The target is a DUF2007 domain-containing protein from Alphaproteobacteria.

Target sequence: MFVKLIFKSNNLVEISWVKHILDSNDIEFFVLDELMSINEGNISAIPVRILVKDNFMDKAKKLLSDELKKL

Starting nanobody, numbered sequentially along its chain: QVQLVESGGGSVQAGGSLRLSCAASGSTIRLRAMGWFRQAPGKEREGVAALDTLDGTTYYADSVKGRFTVSLDNAKNTVYLQMNSLKPEDTALYYCAAGRVGSRSYLENSPKVYWGQGTQVTVSA

This is the structural model for those sequences.
């Protein structure tokens, strides 16, 4: 029914990477505050947030864990 | 299988420049996202710069904006990171990463994200 937070970051490179992973695996996602974060240079109190539908949370968590493993 | 090979790392004094290269070899797989991440000892890996190969959009971490430039040579499947005005805080192991276009992947497996082995950049005061 609702969407839940799956990832947040002030680092737009990381945001772009997570969006790519979800999109390439056909998981619908929603992004909050992306324009504010891009335009506000030295204000990072509002991180970009990526949300997915509740029924995709387990799949999305596993996917991000697998694809973003630390080296 | 796609292999990513980084090169261009090394040691430099603060204020200096280095250019990292990451060549993608193997299959002629379409790549959508290419970028650079780094990890300093005792810290988490962080994104540095990325490029969307479809429309050329670039992204930078705030800490490197204005000093680093990411670019792509499509003919060579090579992404570059030009690092200018280097600071000791830029010392880290730098990794190239590439994501495959998965618009019509029907395999149960996810499209692979490929990582290079890393190249060391050391900036001395």

All structures and binding outcomes here are computed estimates, and none has been measured.

In CDR1 of the starting binder, Arg32 rests against the target's His20. How does R32L alter the way the binder is predicted to recognise the target?

Result: Predicted recognition worsens greatly, and the starting design remains the incumbent. The model cannot place the variant with confidence. Leucine is shorter than arginine and uncharged, so this spot may call for a long side chain with a polar tip.

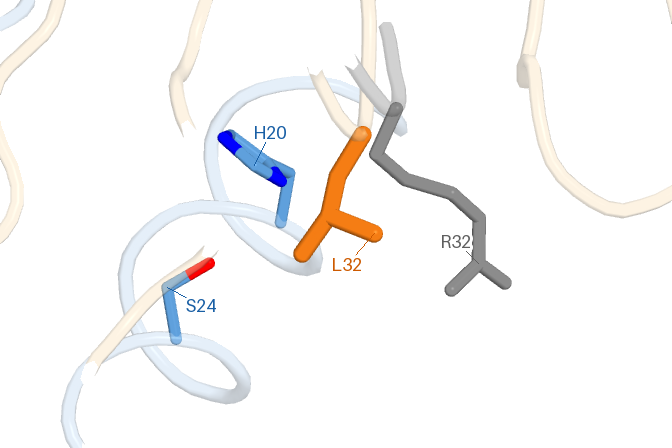
R32L near the target's His20 and Ser24, with the old side chain in gray, the new one in orange and target residues in blue. Only one of the repeated predictions is pictured each time, with dashes for its possible hydrogen bonds; the text follows the consensus of the predictions, so the two can differ.

The binder's Tyr59, in CDR2, lies against the target's Leu12, Val13 and Ser16. After Y59I, is the binder expected to attach better?

Result: No, it is predicted to attach about as before, and the incumbent stays. Ile59 still meets Leu12 and Val13 but no longer reaches Ser16. Covering the two hydrophobic residues seems to be enough, with or without an aromatic ring.

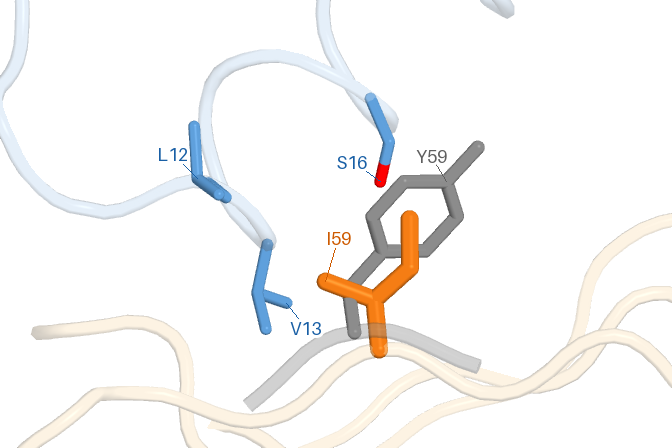
Y59I beside the target's Leu12, Val13 and Ser16.

Val113, in the binder's CDR3, sits against the target's Trp17, Ile21 and Glu67, and its backbone hydrogen-bonds to Glu67. Is the V113S variant worth pursuing?

Result: Not for binding, which is predicted to be about unchanged, so the edit is not kept. Ser113 touches Trp17 and hydrogen-bonds to Glu67 but loses Ile21. Elsewhere, the binder's Trp115 gains contact with Trp17, while its Arg32 leaves His20. These gains and losses may roughly cancel.

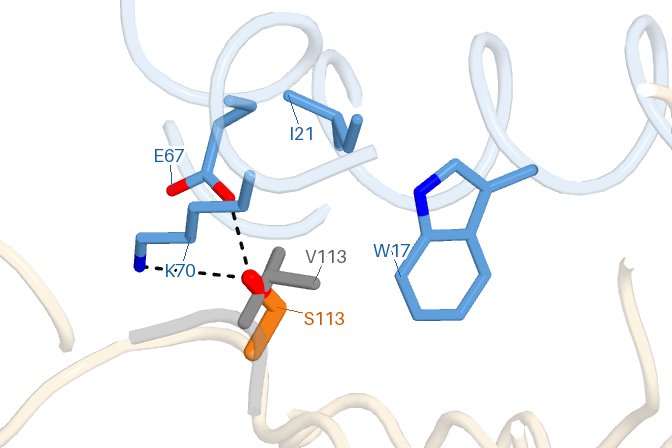
V113S among the target's Trp17, Ile21, Glu67 and Lys70.

The binder's Arg100, in CDR3, only grazes the target's His20 and Ser24. Does the R100Y variant lose predicted affinity?

Result: Yes, predicted affinity falls, and the incumbent stands. No reliable bound arrangement emerges, and arginine's slight contacts do not explain the loss. Its charge or flexibility may help the loop in a way that a rigid ring cannot.

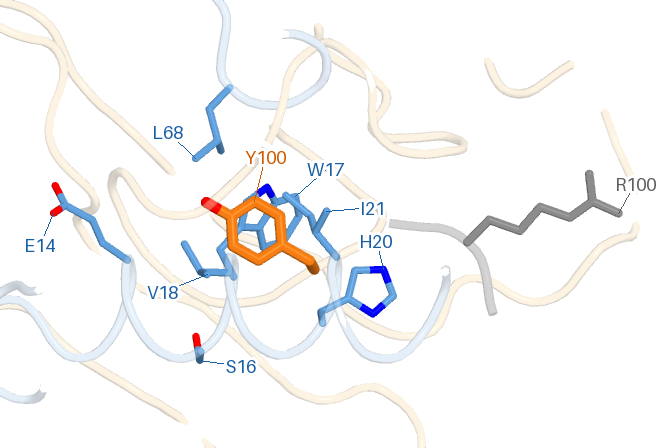
R100Y laid onto the earlier design's pose, with target residues including Trp17, His20 and Ile21.

Ala33, in the binder's CDR1, nestles against the target's Trp17 and His20. What does A33G do to predicted recognition?

Result: Recognition worsens in the model, so alanine stays. The variant's position on the target is uncertain. Glycine removes the methyl group next to two rings and loosens the backbone, and either change could be responsible.

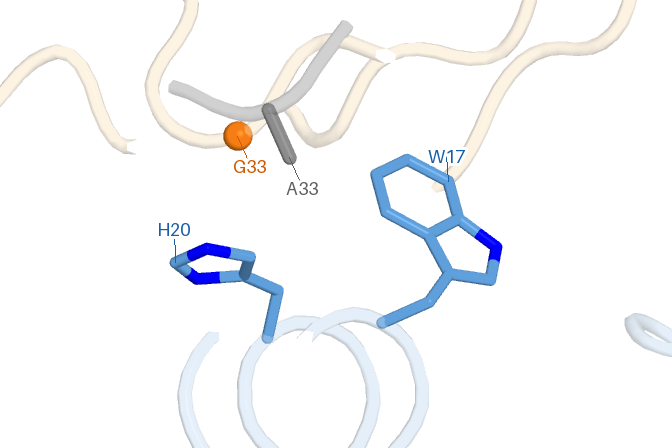
A33G next to the target's Trp17 and His20.

Further along the binder's CDR3, Gly102 has no lasting contact with the target, and Ser105 just brushes the target's Asp26. With G102A and S105R together, should the binder attach better?

Result: No, it is predicted to attach less well, and both edits are dropped. The model settles on no dependable complex. Neither old residue contributes much contact, so an altered loop shape is a possible cause, but the two edits cannot be judged separately.

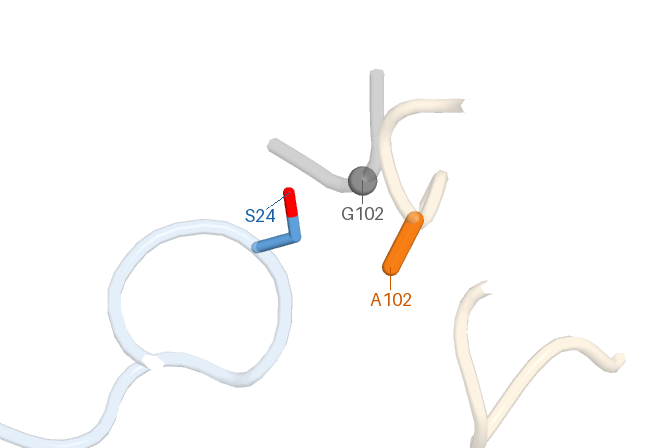
G102A, shown with the target's Ser24.

The binder's Arg32 leans on the target's His20, while Gly99 in CDR3 scarcely reaches the target's Trp17 and His20. Is a variant with R32K and G99H worth pursuing?

Result: Yes, it is predicted to bind better, and it becomes the incumbent with both edits. Lys32 keeps the His20 contact, forms a salt bridge with the target's Asp23 and hydrogen-bonds to its Ser24. His99 lies against the target's Trp17, His20 and Ile21 and hydrogen-bonds to the His20 backbone. In addition, the binder's Asp52 now hydrogen-bonds to His20, and its Lys112 meets Ser24. Charge pairing and fuller coverage of this helix could both help, so this design alone credits neither edit.

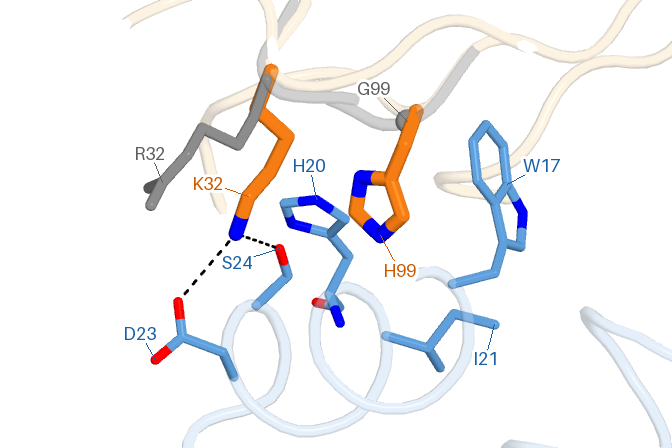
G99H and R32K alongside the target's Trp17, His20, Ile21, Asp23 and Ser24.

In the incumbent's CDR3, Ala98 makes only glancing contact with the target's Trp17, and Ser105 has no steady partner. Do A98E and S105D cost predicted affinity?

Result: Yes, a great deal is lost in the prediction, and neither edit is kept. The variant cannot be positioned reliably. A carboxylate near Trp17 may be costly to bury, and extra negative charge may suit a face bearing Asp23 and Glu67 poorly. Either edit could be the cause.

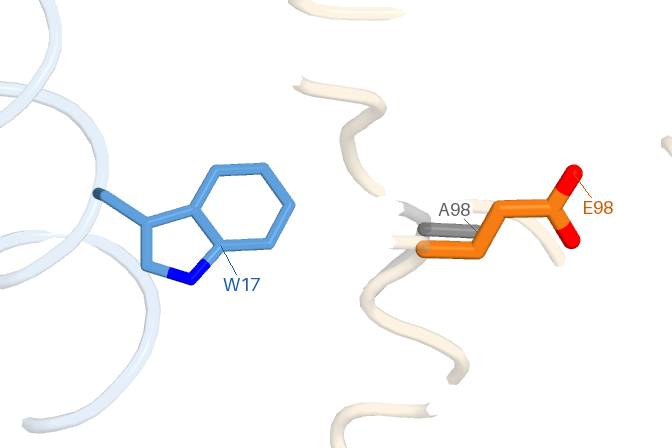
A98E near the target's Trp17.

The binder's Asp52, in CDR2, hydrogen-bonds to the target's His20. The binder's His99 touches the target's Trp17, His20 and Ile21 and bonds to the His20 backbone. How do D52V and H99W together alter predicted recognition?

Result: Predicted recognition worsens sharply, and the incumbent is retained. There is no trustworthy complex to inspect. Valine cannot make aspartate's side-chain hydrogen bond, and tryptophan may be too large to fit against the helix, but their shares of the loss are unknown.

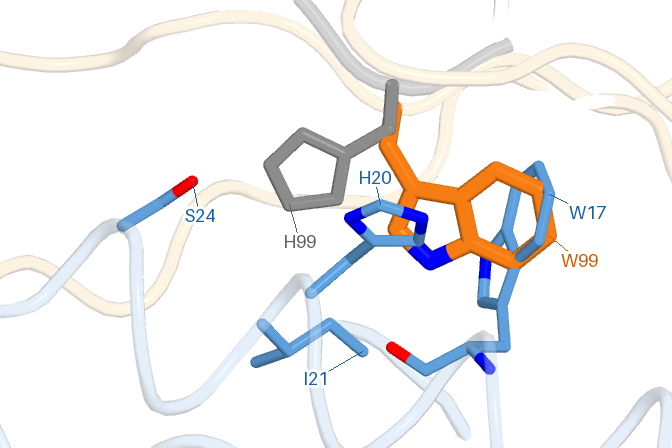
H99W laid onto the earlier design's pose, with the target's Trp17, His20, Ile21 and Ser24.

Met34, in the binder's CDR1, skims the target's Trp17, and the binder's Tyr59 covers the target's Leu12, Val13 and Ser16. Is attachment expected to improve after M34V and Y59N?

Result: No, the variant is predicted to attach less well and is set aside. Val34 still skims Trp17, and Asn59 keeps Leu12 and Val13 but loses Ser16. The binder's His99 gains a hydrogen bond to the target's Ser24, but the Lys32 bond to Ser24 and the Asp52 bond to His20 disappear, as does the contact of the binder's Ala50 with Trp17. Ile59 also lost Ser16 without penalty, so likelier causes are a polar amide on a hydrophobic patch or a shift in the binder's core from Val34.

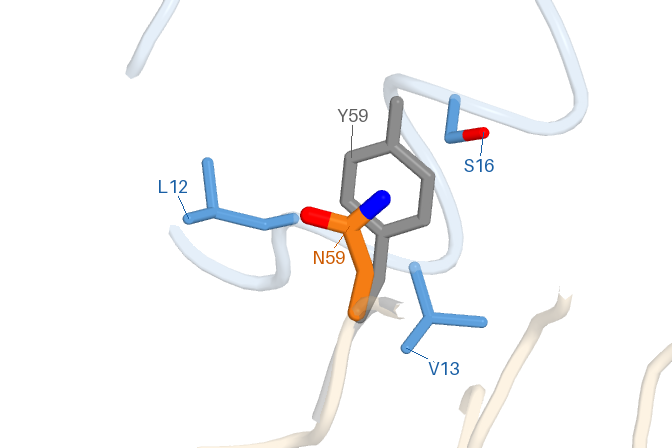
Y59N facing the target's Leu12, Val13 and Ser16.

Lys112, in the binder's CDR3, rests on the target's Ser24 and makes a backbone hydrogen bond to the target's Glu67. Is the K112Y variant worth pursuing?

Result: No, it is predicted to bind far worse, so lysine stays. The model finds no convincing placement. Tyrosine could in principle make the same backbone bond, which suggests that the trouble lies in the bulky ring or the loss of positive charge near Glu67.

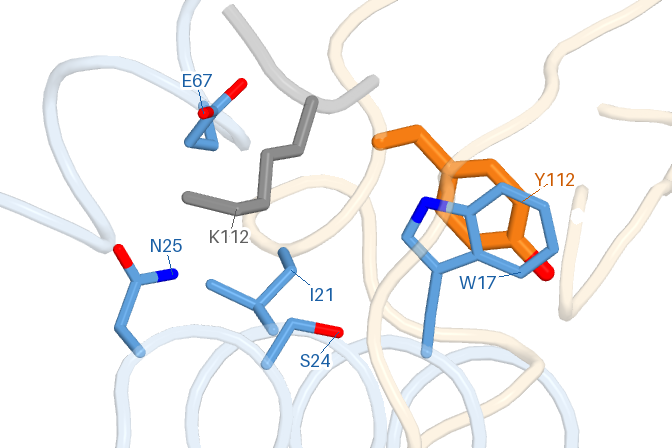
K112Y laid onto the earlier design's pose, with the target's Trp17, Ile21, Ser24, Asn25 and Glu67.

The binder's Lys112 touches the target's Ser24, its neighbour Val113 touches the target's Trp17, Ile21 and Glu67, and both backbones bond to Glu67. Does a variant with K112G and V113L lose predicted affinity?

Result: Yes, predicted affinity drops, and the incumbent holds. Gly112 hardly reaches Glu67, Leu113 keeps Trp17 and Glu67 but loses Ile21, and both backbone bonds are gone. The binder's Asp52 also loses its bond to His20, and its His99 leaves Trp17. A floppier backbone, a larger side chain or both may push this stretch out of alignment.

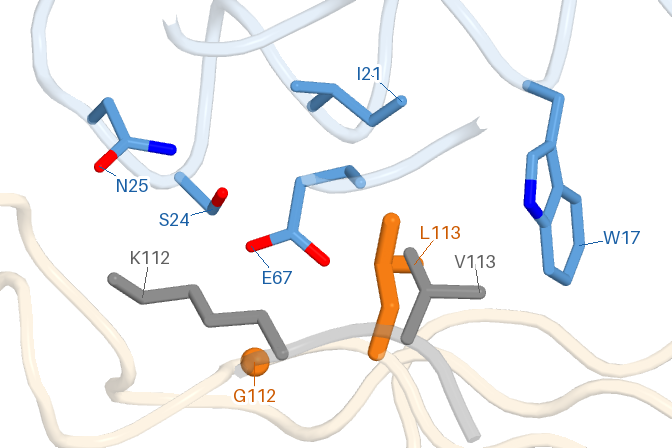
V113L and K112G with the target's Trp17, Ile21, Ser24, Asn25 and Glu67.

The incumbent's Val113 fits between the target's Trp17, Ile21 and Glu67, with its backbone bonded to Glu67. How does V113K alone affect predicted recognition?

Result: Recognition is far worse in the model, and valine is retained. The bound arrangement becomes uncertain. Serine was tolerated here, so polarity alone is an unlikely explanation. This partly hydrophobic site probably cannot take a long, charged side chain, even with Glu67 nearby.

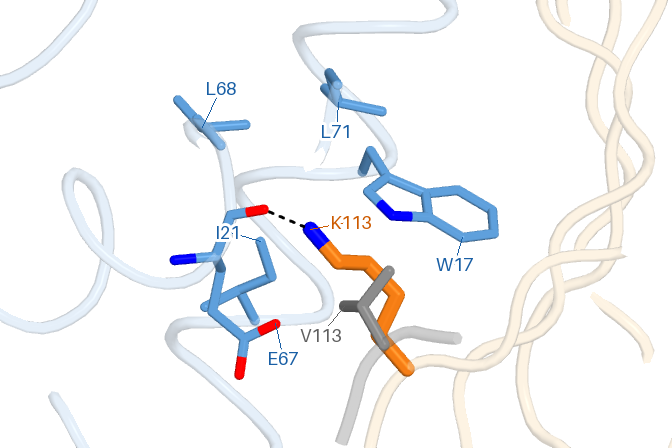
V113K among the target's Trp17, Ile21, Glu67, Leu68 and Leu71.

The binder's Lys112 lies on the target's Ser24, with its backbone bonded to the target's Glu67. After K112R, is the binder expected to attach better?

Result: No, predicted attachment is about as before, and the incumbent is unchanged. Arg112 preserves both interactions, although the binder's Lys32 loses its hydrogen bond to Ser24. Either long, positively charged side chain appears to suit this position.

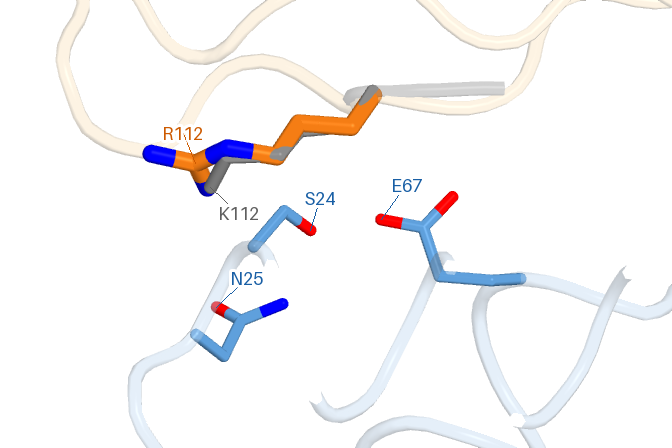
K112R beside the target's Ser24, Asn25 and Glu67.

The incumbent's Ala33 presents a methyl group to the target's Trp17 and His20. Is the A33K variant worth pursuing?

Result: Yes, it is predicted to bind better and becomes the incumbent, now carrying R32K, A33K and G99H. Lys33 lies along the target's Ser16, Trp17 and His20 and hydrogen-bonds to Ser16. Its hydrocarbon stem probably covers the rings while its amino group finds a polar partner. The gain comes even though the binder's Lys32 loses its interactions with His20, Asp23 and Ser24.

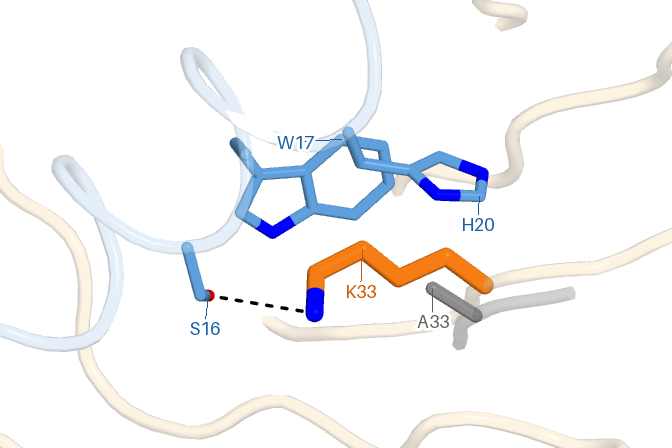
A33K against the target's Ser16, Trp17 and His20.

The binder's His99 now presses against the target's Trp17, His20 and Ile21. Does H99G, which restores the starting residue, cost predicted affinity?

Result: No, the variant gains predicted affinity and becomes the incumbent, keeping R32K and A33K. Gly99 has only faint contact with Trp17 and His20, but the backbones of the binder's Arg100 and Lys112 now hydrogen-bond to His20. The binder's framework Tyr95 also meets the target's Leu71. Removing the ring may let CDR3 settle closer to the helix. With Lys33 present, at least, the histidine appears to be a hindrance despite its contacts.

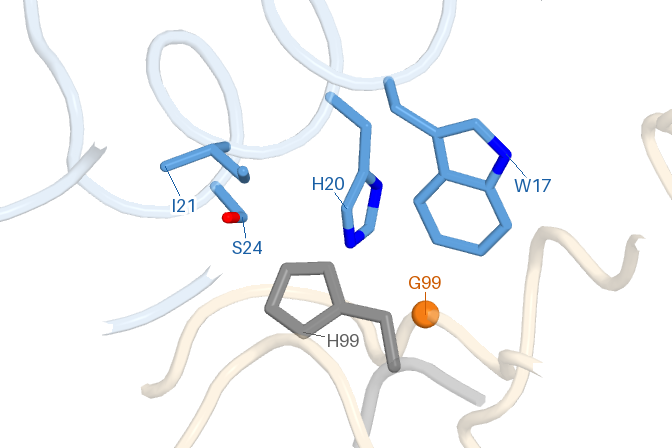
H99G near the target's Trp17, His20, Ile21 and Ser24.

The binder's Lys33 runs along the target's Ser16, Trp17 and His20 and hydrogen-bonds to Ser16. How does K33L alter predicted recognition?

Result: Predicted recognition worsens, and lysine stays. Leu33 touches the same three residues but cannot make the hydrogen bond. In the binder, Arg45 gains contact with the target's Lys70 and Tyr59 with Leu12, while Trp115 loses Leu71. The comparison suggests that lysine's charged tip matters as well as its stem.

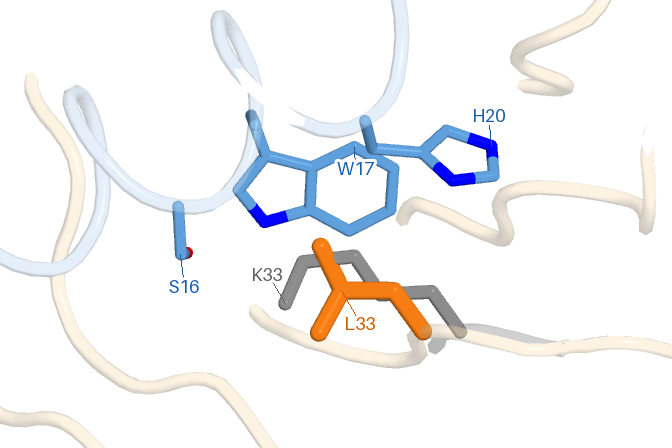
K33L with the target's Ser16, Trp17 and His20.

The best design overall differs from the start by R32K and A33K, and is predicted to bind far better, with a confidently modelled interface.

Final sequence: QVQLVESGGGSVQAGGSLRLSCAASGSTIRLKKMGWFRQAPGKEREGVAALDTLDGTTYYADSVKGRFTVSLDNAKNTVYLQMNSLKPEDTALYYCAAGRVGSRSYLENSPKVYWGQGTQVTVSA

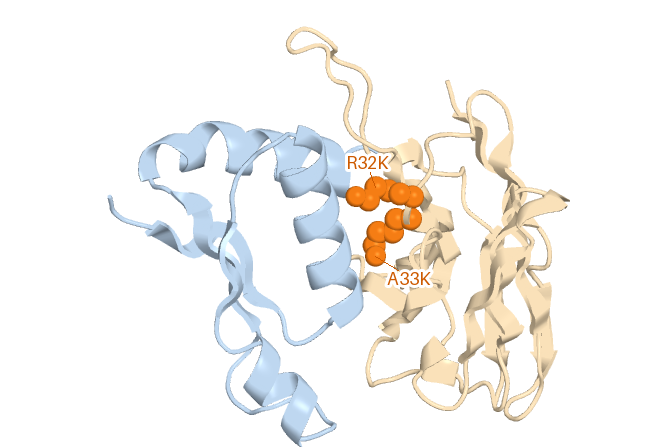
The whole final complex, with the target in pale blue, the binder in pale orange and the side chains that differ from the start as orange spheres.

What does this target want from a binder? The predictions favor one that surrounds the target's Trp17 and His20. In the final model, the binder's Lys33, Phe37, Ala50, Ala97 and Val113 gather on Trp17. Position 33 does best with a long stem and a tip that can bond to the target's Ser16. The binder's Lys32 again touches His20 and pairs with the target's Asp23, although R32K is never tested alone.

In CDR3, the predictions favor glycine at 99, arginine at 100, lysine or arginine at 112, and a small residue such as valine or serine at 113. The final design's backbone here bonds to the target's His20 and Glu67. At the edge, binder position 59 accepts tyrosine or isoleucine against the target's Val13. The framework contributes too, though no edit probes these contacts: Gly47 bonds to the target's Asn11 and Glu14, Asp62 meets its Ile43, and Arg45, Tyr95 and Trp115 hold its C-terminal end.

The predictions argue against leucine at binder position 32, glycine or leucine in place of Lys33, tyrosine at 100 or 112, and lysine at 113. Tryptophan at 99 and added acidic residues in CDR3 also look risky, though they appear only in paired edits.